Q: A helix glycine, with no side chain to cover its backbone, marks this site on a CopG family ribbon-helix-helix protein from Rothia kristinae. The binder is an antibody Fv, numbered sequentially along each chain.

Target: MSPDPIRRGRPPVSYDAQAGGESPFLNFTVPAEVIPQMQRAAGAAGQSRAAWTRHVLISGVQAQALPAEDPARGPATRVVNVRVPARLLDELQELADGTGVSRAAAARALVLDALAE

Starting design: VH: EVQLVESGGGVVQPGRSLRLSCAASGFTFSSAFMHWVRQAPGKGLEWVAVIWHNGRRKYYADSVKGRFTISRDNSKSTLYLQMNNLRAEDTAVYYCARSNVERIGSYIRINTEFRYWGQGTLVTVSS VL: QSVLTQPPSVSAAPGQKVTISCSGSSSNIENVYVSWYQQLPGTAPKLLIYDNNKRASGIPDRFSGSKSGTSATLGITGLQTGDEADYYCGTWDGAGSKYVFGGGTKLTVL

A model of the two together, with the target as the first chain:
Amino acid sequence: MSPDPIRRGRPPVSYDAQAGGESPFLNFTVPAEVIPQMQRAAGAAGQSRAAWTRHVLISGVQAQALPAEDPARGPATRVVNVRVPARLLDELQELADGTGVSRAAAARALVLDALAE
Amino acid sequence: EVQLVESGGGVVQPGRSLRLSCAASGFTFSSAFMHWVRQAPGKGLEWVAVIWHNGRRKYYADSVKGRFTISRDNSKSTLYLQMNNLRAEDTAVYYCARSNVERIGSYIRINTEFRYWGQGTLVTVSS
Amino acid sequence: QSVLTQPPSVSAAPGQKVTISCSGSSSNIENVYVSWYQQLPGTAPKLLIYDNNKRASGIPDRFSGSKSGTSATLGITGLQTGDEADYYCGTWDGAGSKYVFGGGTKLTVL
């Protein structure tokens, strides 16, 4: 059993209810030390953490490639919750399916790979 | 050596159905993305459909959506195309083609190019 | 109409150079790898170029590929009569979740 429960971010306004409907949430987990690394990389790029994350995911989808191995070892206990265009979410799912991993694992691998650069 | 051999083509009347097969050998069929590509007489290539290696995703050209179904039987190393409600514009040579997922350095990449092609089977739709 | 636009024909003499263009968009050529195929008369197509500029196995180095923006180019030098064929560019099109070919270019070696 993981000692830390998977934590979900604050529930978004439902796209089914009234929100305008085109930016679903993507949730995935990373090791705790990755959060400040993402914030630092985003800051260096002049972006919010969410915007930086979306650009990393877009780059991976456009390349049609994932890291072959998860580059980080350690419990992925921290939730990243980011709004993404529905098309990007679908394209990320396609990449995950084609490479044999879950969408959450694909997102985590792309983020960790981007941080290792 | 990789081989892809199509069969099941023939002459049919409009509105009828036909099922194409592609027998694959010389590679691990269950690791390949499989495609149908067609070419009307005197015309260019038209991509028709793809089925992913595990069968979990299928995509179709707009011209065939709702009428054609791509499928595979990995235990028989065989790709299929079920063609329903055939029209004159479906007249073409139908090719079976392969693309793959490839390890390139430290990455796994979905490749979309067709490295291997069959010889084609002719489907003629006419009254 | 083809999503990817190629000239319908090109011609040149043996020994000369020819280029074949392929024009597309941001949903394909600009952001996705481009491939080129040769189809000799009466035969199935075969892969010439993949990943924009890499030659497939057994393809001589007088065939080359390049890409800039939404346009790709196949180059053929030292033309031989055996190069007479139809040539197609192709890419995955992310906007439509489909593969697209150019309309094809007939090369005549005069």

How do they meet?

A: Heavy-chain W52, H53 and I110 gather around that glycine, target G98. CDR-H3 pairs its backbone with target Q64, L66 and A68, while CDR-H2 makes polar contacts with target E94 and D97. All structures and binding outcomes here are computed predictions, not assay measurements.

Q: What does heavy-chain I110L do in the first trial?

A: The isoleucine bonds through its backbone to target Q64 and rests against L95, G98 and T99. Predicted affinity decreases with leucine. No reliable pose emerges, but branching near the backbone may help keep this stretch extended.

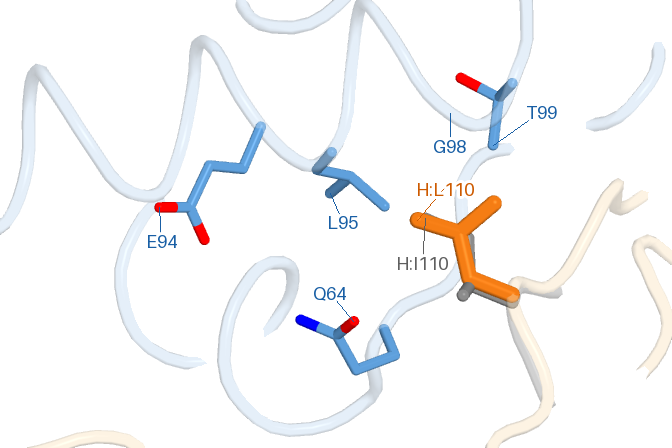
Heavy-chain I110L, old side chain gray and new orange, overlaid on the earlier pose with target Q64, L95, G98 and T99 in blue. The close-ups each come from a single predicted structure, whose polar contacts are dashed; the text counts only contacts that most of the models share.

Q: And heavy-chain Y107D?

A: The tyrosine lies against target L66 and P67 and hydrogen-bonds to D113. The calculation strongly disfavors aspartate. Its placement is uncertain, but it probably sacrifices ring packing while bringing two negative charges together.

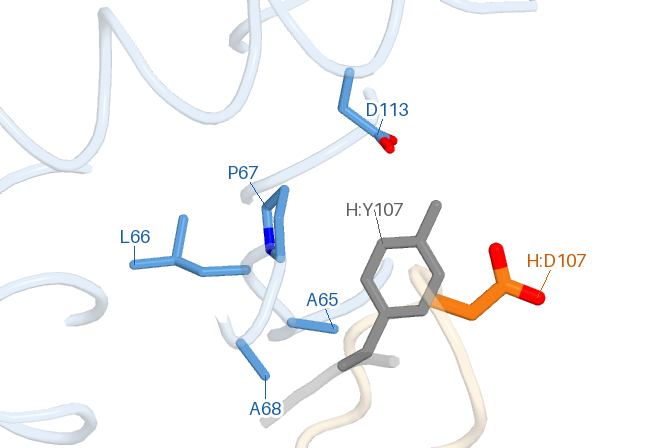
Heavy-chain Y107D overlaid near target L66, P67 and D113.

Q: What about heavy-chain Y59F/R109K with light-chain S97E?

A: Heavy-chain Y59 hydrogen-bonds to target E94, the arginine touches target A65, and the serine has no steady partner. The combination is a poorer predicted binder, with no dependable pose. Losing the tyrosine hydroxyl may matter, though this trial cannot separate the mutations.

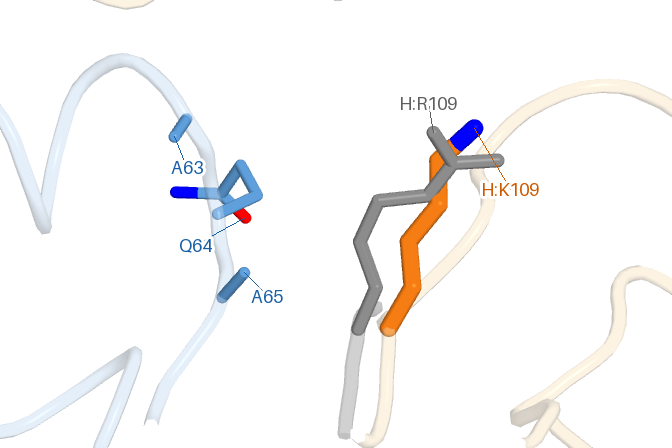
Heavy-chain R109K overlaid near target A63, Q64 and A65.

Q: How does heavy-chain W52R fare?

A: The tryptophan covers target E94, D97 and G98. Predicted affinity decreases sharply. The variant cannot be placed reliably; despite its acids, this helix face seems to prefer a broad ring here to another positive charge.

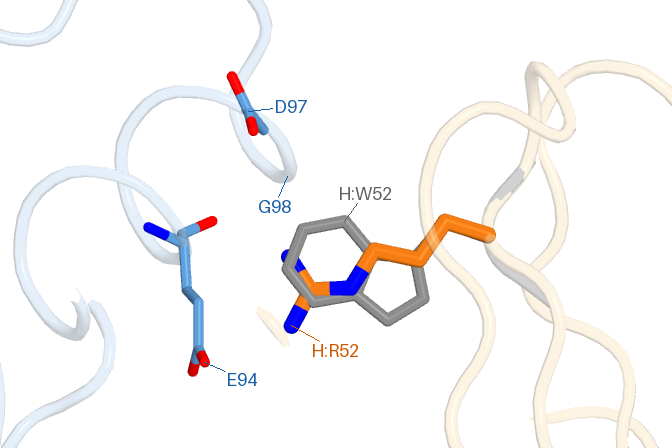
Heavy-chain W52R overlaid near target E94, D97 and G98.

Q: And heavy-chain R109L?

A: The arginine leans on target A65. Leucine is predicted to weaken binding and leaves the pose unresolved. Hydrophobicity alone may not replace a long, positively charged side chain.

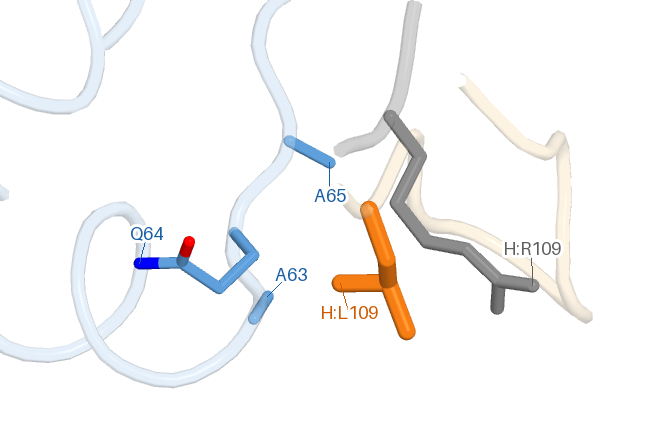
Heavy-chain R109L overlaid near target A63, Q64 and A65.

Q: What comes of heavy-chain I108L with light-chain W92N/A95V?

A: The isoleucine pairs backbones with target L66 and touches A68 and T99. The tryptophan has no steady contact, and the alanine grazes target R87. The calculation favors this set, which becomes the working design.

The leucine keeps the old contacts as the pose shifts. Light-chain N92 hydrogen-bonds to the backbone of target G9, light-chain N92 and V32 meet target R10, and the new valine brushes target R10, E91 and E94. Added light-chain contact may outweigh a lost salt bridge between heavy-chain R56 and target D97, but no single mutation can take the credit.

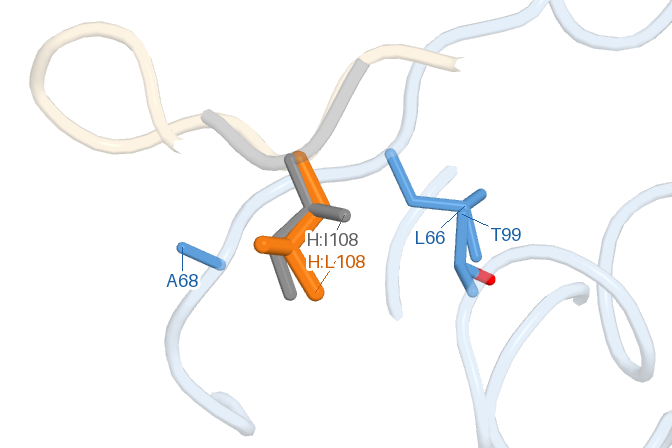
Heavy-chain I108L in the new pose, with target L66, A68 and T99.

Q: What does light-chain Y33P do?

A: The tyrosine sits against target R8. Predicted affinity decreases. Proline makes no steady contact, and the pose moves: light-chain E30 gains a salt bridge to target R10, but light-chain V32 and N92 lose their hold there. Proline may both remove useful surface and distort CDR-L1.

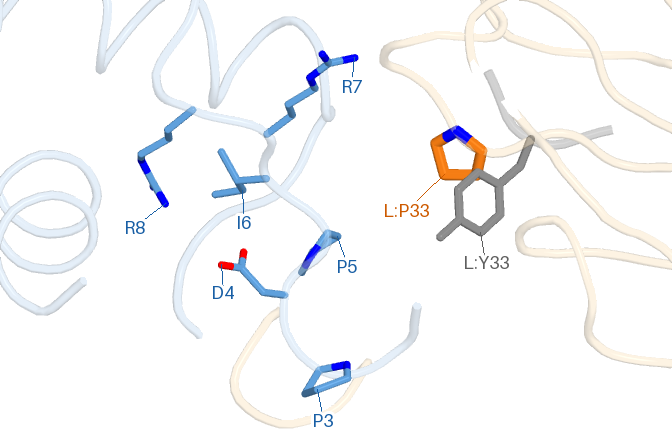
Light-chain Y33P with target P3 through R8.

Q: And light-chain N31I?

A: The asparagine skims target G9, R10 and P12. The calculation disfavors isoleucine, which only brushes target P12 and Q62 in a shifted pose. Light-chain V95 gains target V61, apparently too little to offset losing the light-chain V32 and N92 contacts around target G9 and R10.

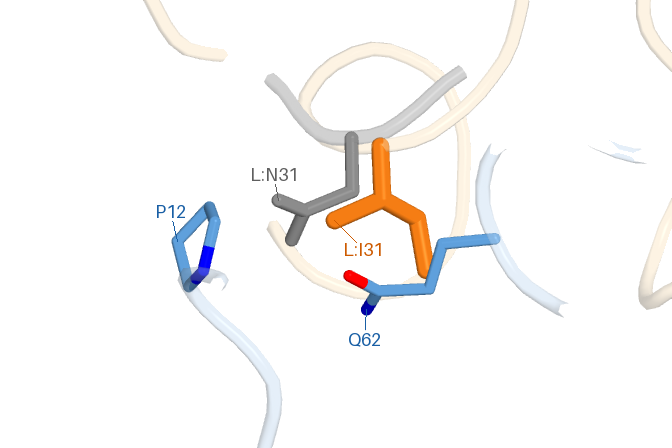
Light-chain N31I in the new pose, with target P12 and Q62.

Q: How about heavy-chain F33H with light-chain V32W/N92E?

A: The phenylalanine grazes target G98, the valine meets target R10 and P11, and the asparagine engages target G9 and R10. Together these mutations are predicted to weaken binding greatly. Crowding by tryptophan or a lost hydrogen bond could contribute, but without a trustworthy pose the cause stays open.

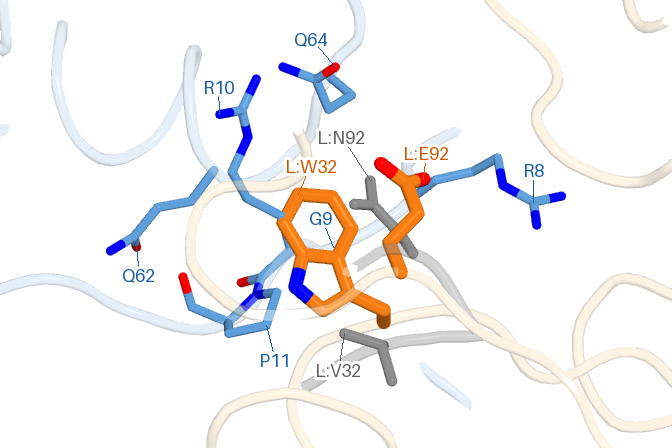
Light-chain V32W/N92E overlaid near target G9, R10 and P11.

Q: What happens with light-chain N31F?

A: The working design still has asparagine, lightly touching target G9, R10 and P12. Predicted affinity increases, and phenylalanine is kept. Its ring settles on target P12, and a pose shift brings heavy-chain Y107 against target D4. The same light-chain contacts disappear as with isoleucine, so the difference may be how well a flat ring fits against proline.

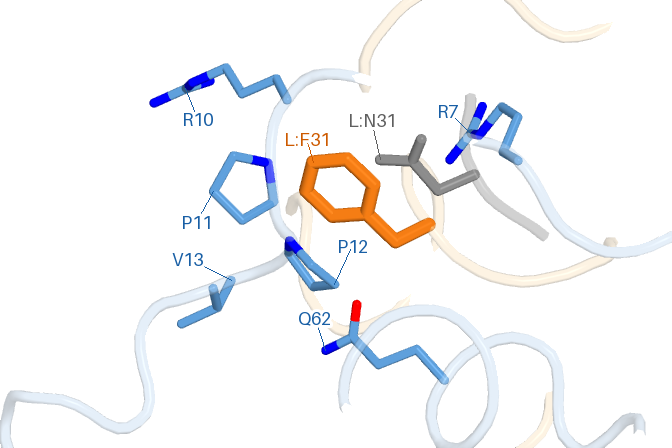
Light-chain N31F with target R10, P12 and Q62.

Q: And heavy-chain R109K alone?

A: The arginine still rests on target A65. Lysine gives a better predicted binder and joins the working design. It keeps that contact, while light-chain F31 reaches target Q62 and light-chain Y33 engages target Q64 and the A63 backbone. A slimmer positive tip may let the light chain approach. The earlier disfavored combination included this mutation, so a group's outcome need not apply to each member.

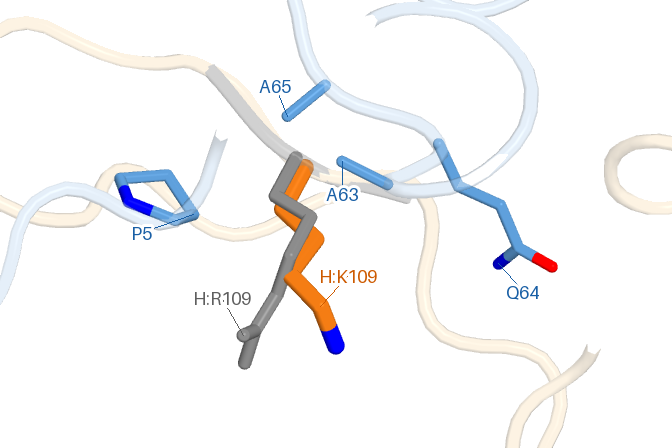
Heavy-chain R109K with target P5, A63, Q64 and A65.

Q: What about heavy-chain S106G?

A: The serine pairs backbones with target A68. Predicted affinity is essentially unchanged, so serine stays. Glycine preserves that bond, which probably explains the tolerance, although heavy-chain Y107 loses contact with target D4 and P5.

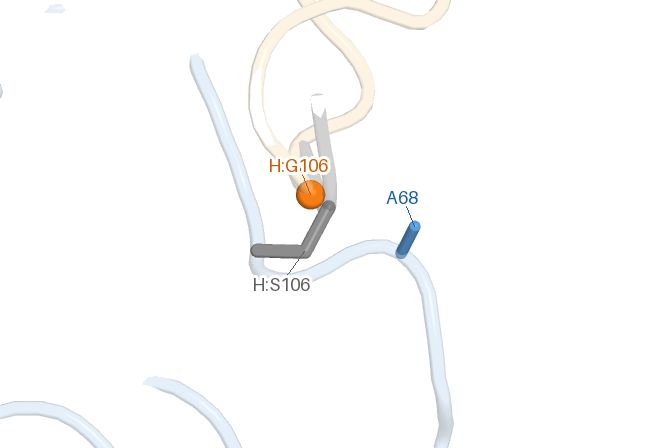
Heavy-chain S106G with target A68.

Q: And heavy-chain G105R?

A: The glycine just reaches target M1. The calculation shows no real preference, and glycine remains. Arginine lies along target M1 through D4, adding backbone hydrogen bonds and a salt bridge, while heavy-chain Y107 loses its bond to target D4. Contacts with a presumably flexible terminus may be worth little.

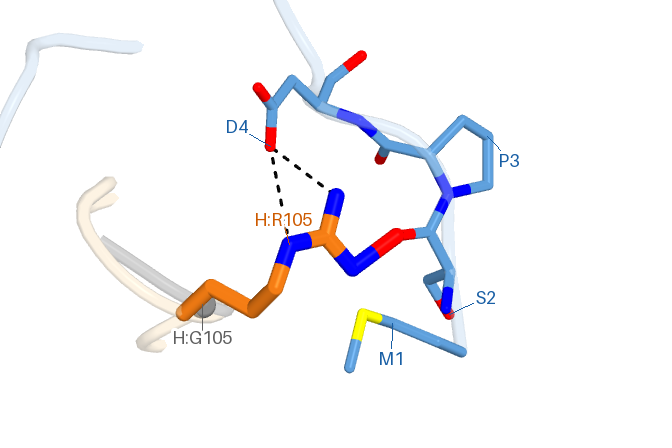
Heavy-chain G105R with target M1, S2, P3 and D4.

Q: How does heavy-chain I110V compare?

A: The isoleucine bonds to target Q64 and nestles against L95, G98 and T99. Predicted binding holds about level, and isoleucine is retained. Valine keeps only the target Q64 and G98 contacts. Unlike leucine, it shares isoleucine's beta branch, suggesting that shape matters more than reach.

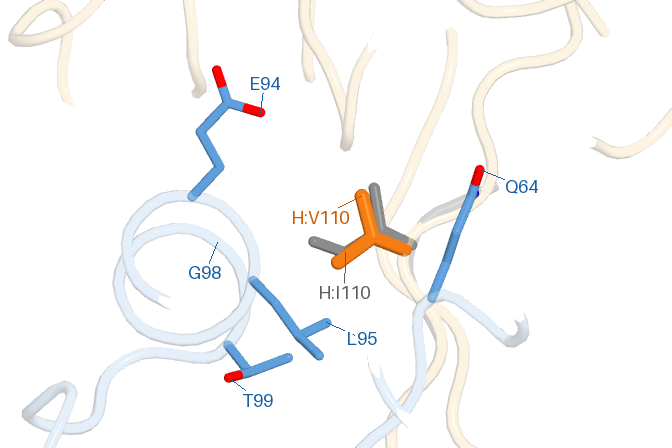
Heavy-chain I110V with target Q64, L95, G98 and T99.

Q: What does light-chain D93L do?

A: The aspartate makes glancing contact with target R87. Leucine is predicted to strengthen binding and is carried forward. It has no steady target partner, so the contacts do not explain the gain.

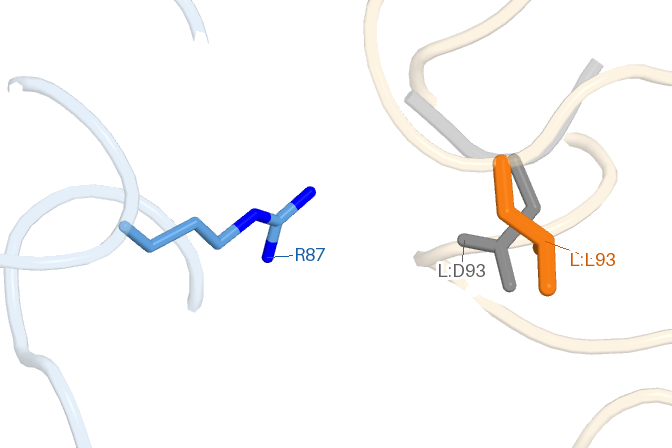
Light-chain D93L with target R87.

Q: And heavy-chain K109N?

A: The lysine lies against target A65. Asparagine makes a far poorer predicted binder, with no reliable pose. Like leucine, it lacks the length and charge of lysine and arginine, which may be what this position needs.

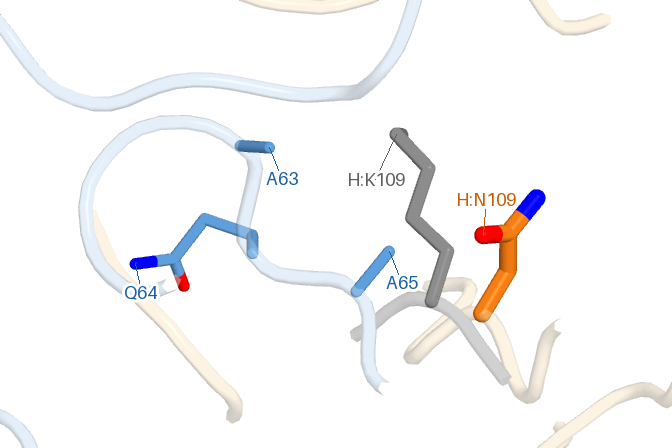
Heavy-chain K109N overlaid near target A63, Q64 and A65.

Q: Which design comes out best overall?

A: The one carrying heavy-chain I108L/R109K and light-chain N31F/W92N/D93L/A95V. It is a far better predicted binder than the start, with a confidently modelled interface.

Final design: VH: EVQLVESGGGVVQPGRSLRLSCAASGFTFSSAFMHWVRQAPGKGLEWVAVIWHNGRRKYYADSVKGRFTISRDNSKSTLYLQMNNLRAEDTAVYYCARSNVERIGSYLKINTEFRYWGQGTLVTVSS VL: QSVLTQPPSVSAAPGQKVTISCSGSSSNIEFVYVSWYQQLPGTAPKLLIYDNNKRASGIPDRFSGSKSGTSATLGITGLQTGDEADYYCGTNLGVGSKYVFGGGTKLTVL

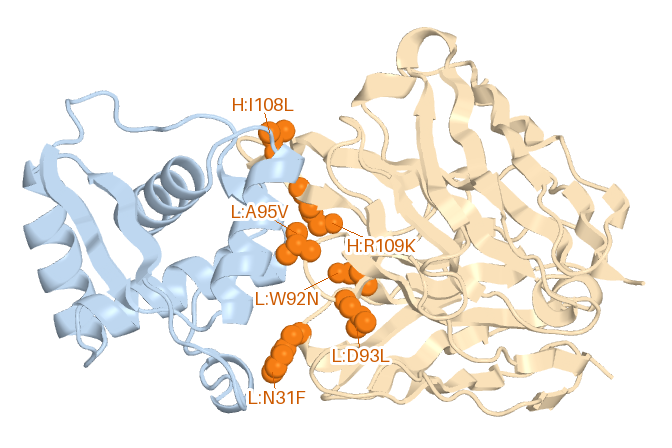
The final complex, target pale blue and binder pale orange, with side chains that differ from the start as orange spheres.

Q: What does this target want from a binder?

A: The predictions favor an extended CDR-H3, with heavy-chain positions 106, 108 and 110 pairing backbones with target A68, L66 and Q64. Along that loop they favor tyrosine at 107, a long positive residue at 109, preferably lysine, and a beta-branched residue at 110. Heavy-chain W52 supplies a broad ring over the helix near target G98, while heavy-chain R57 and Y59 engage the neighboring acids.

On the light chain, they favor an aromatic ring at 31 against target P12, tyrosine at 33 and, for unclear reasons, leucine at 93. Light-chain N92 and V95 end up beside target Q64, though their benefit is seen only within a group.

The predictions disfavor charged replacements for heavy-chain W52 or Y107, shorter neutral residues at heavy-chain 109, leucine at heavy-chain 110 and proline at light-chain 33. Extra contacts with the target's N-terminal tip bring no predicted gain.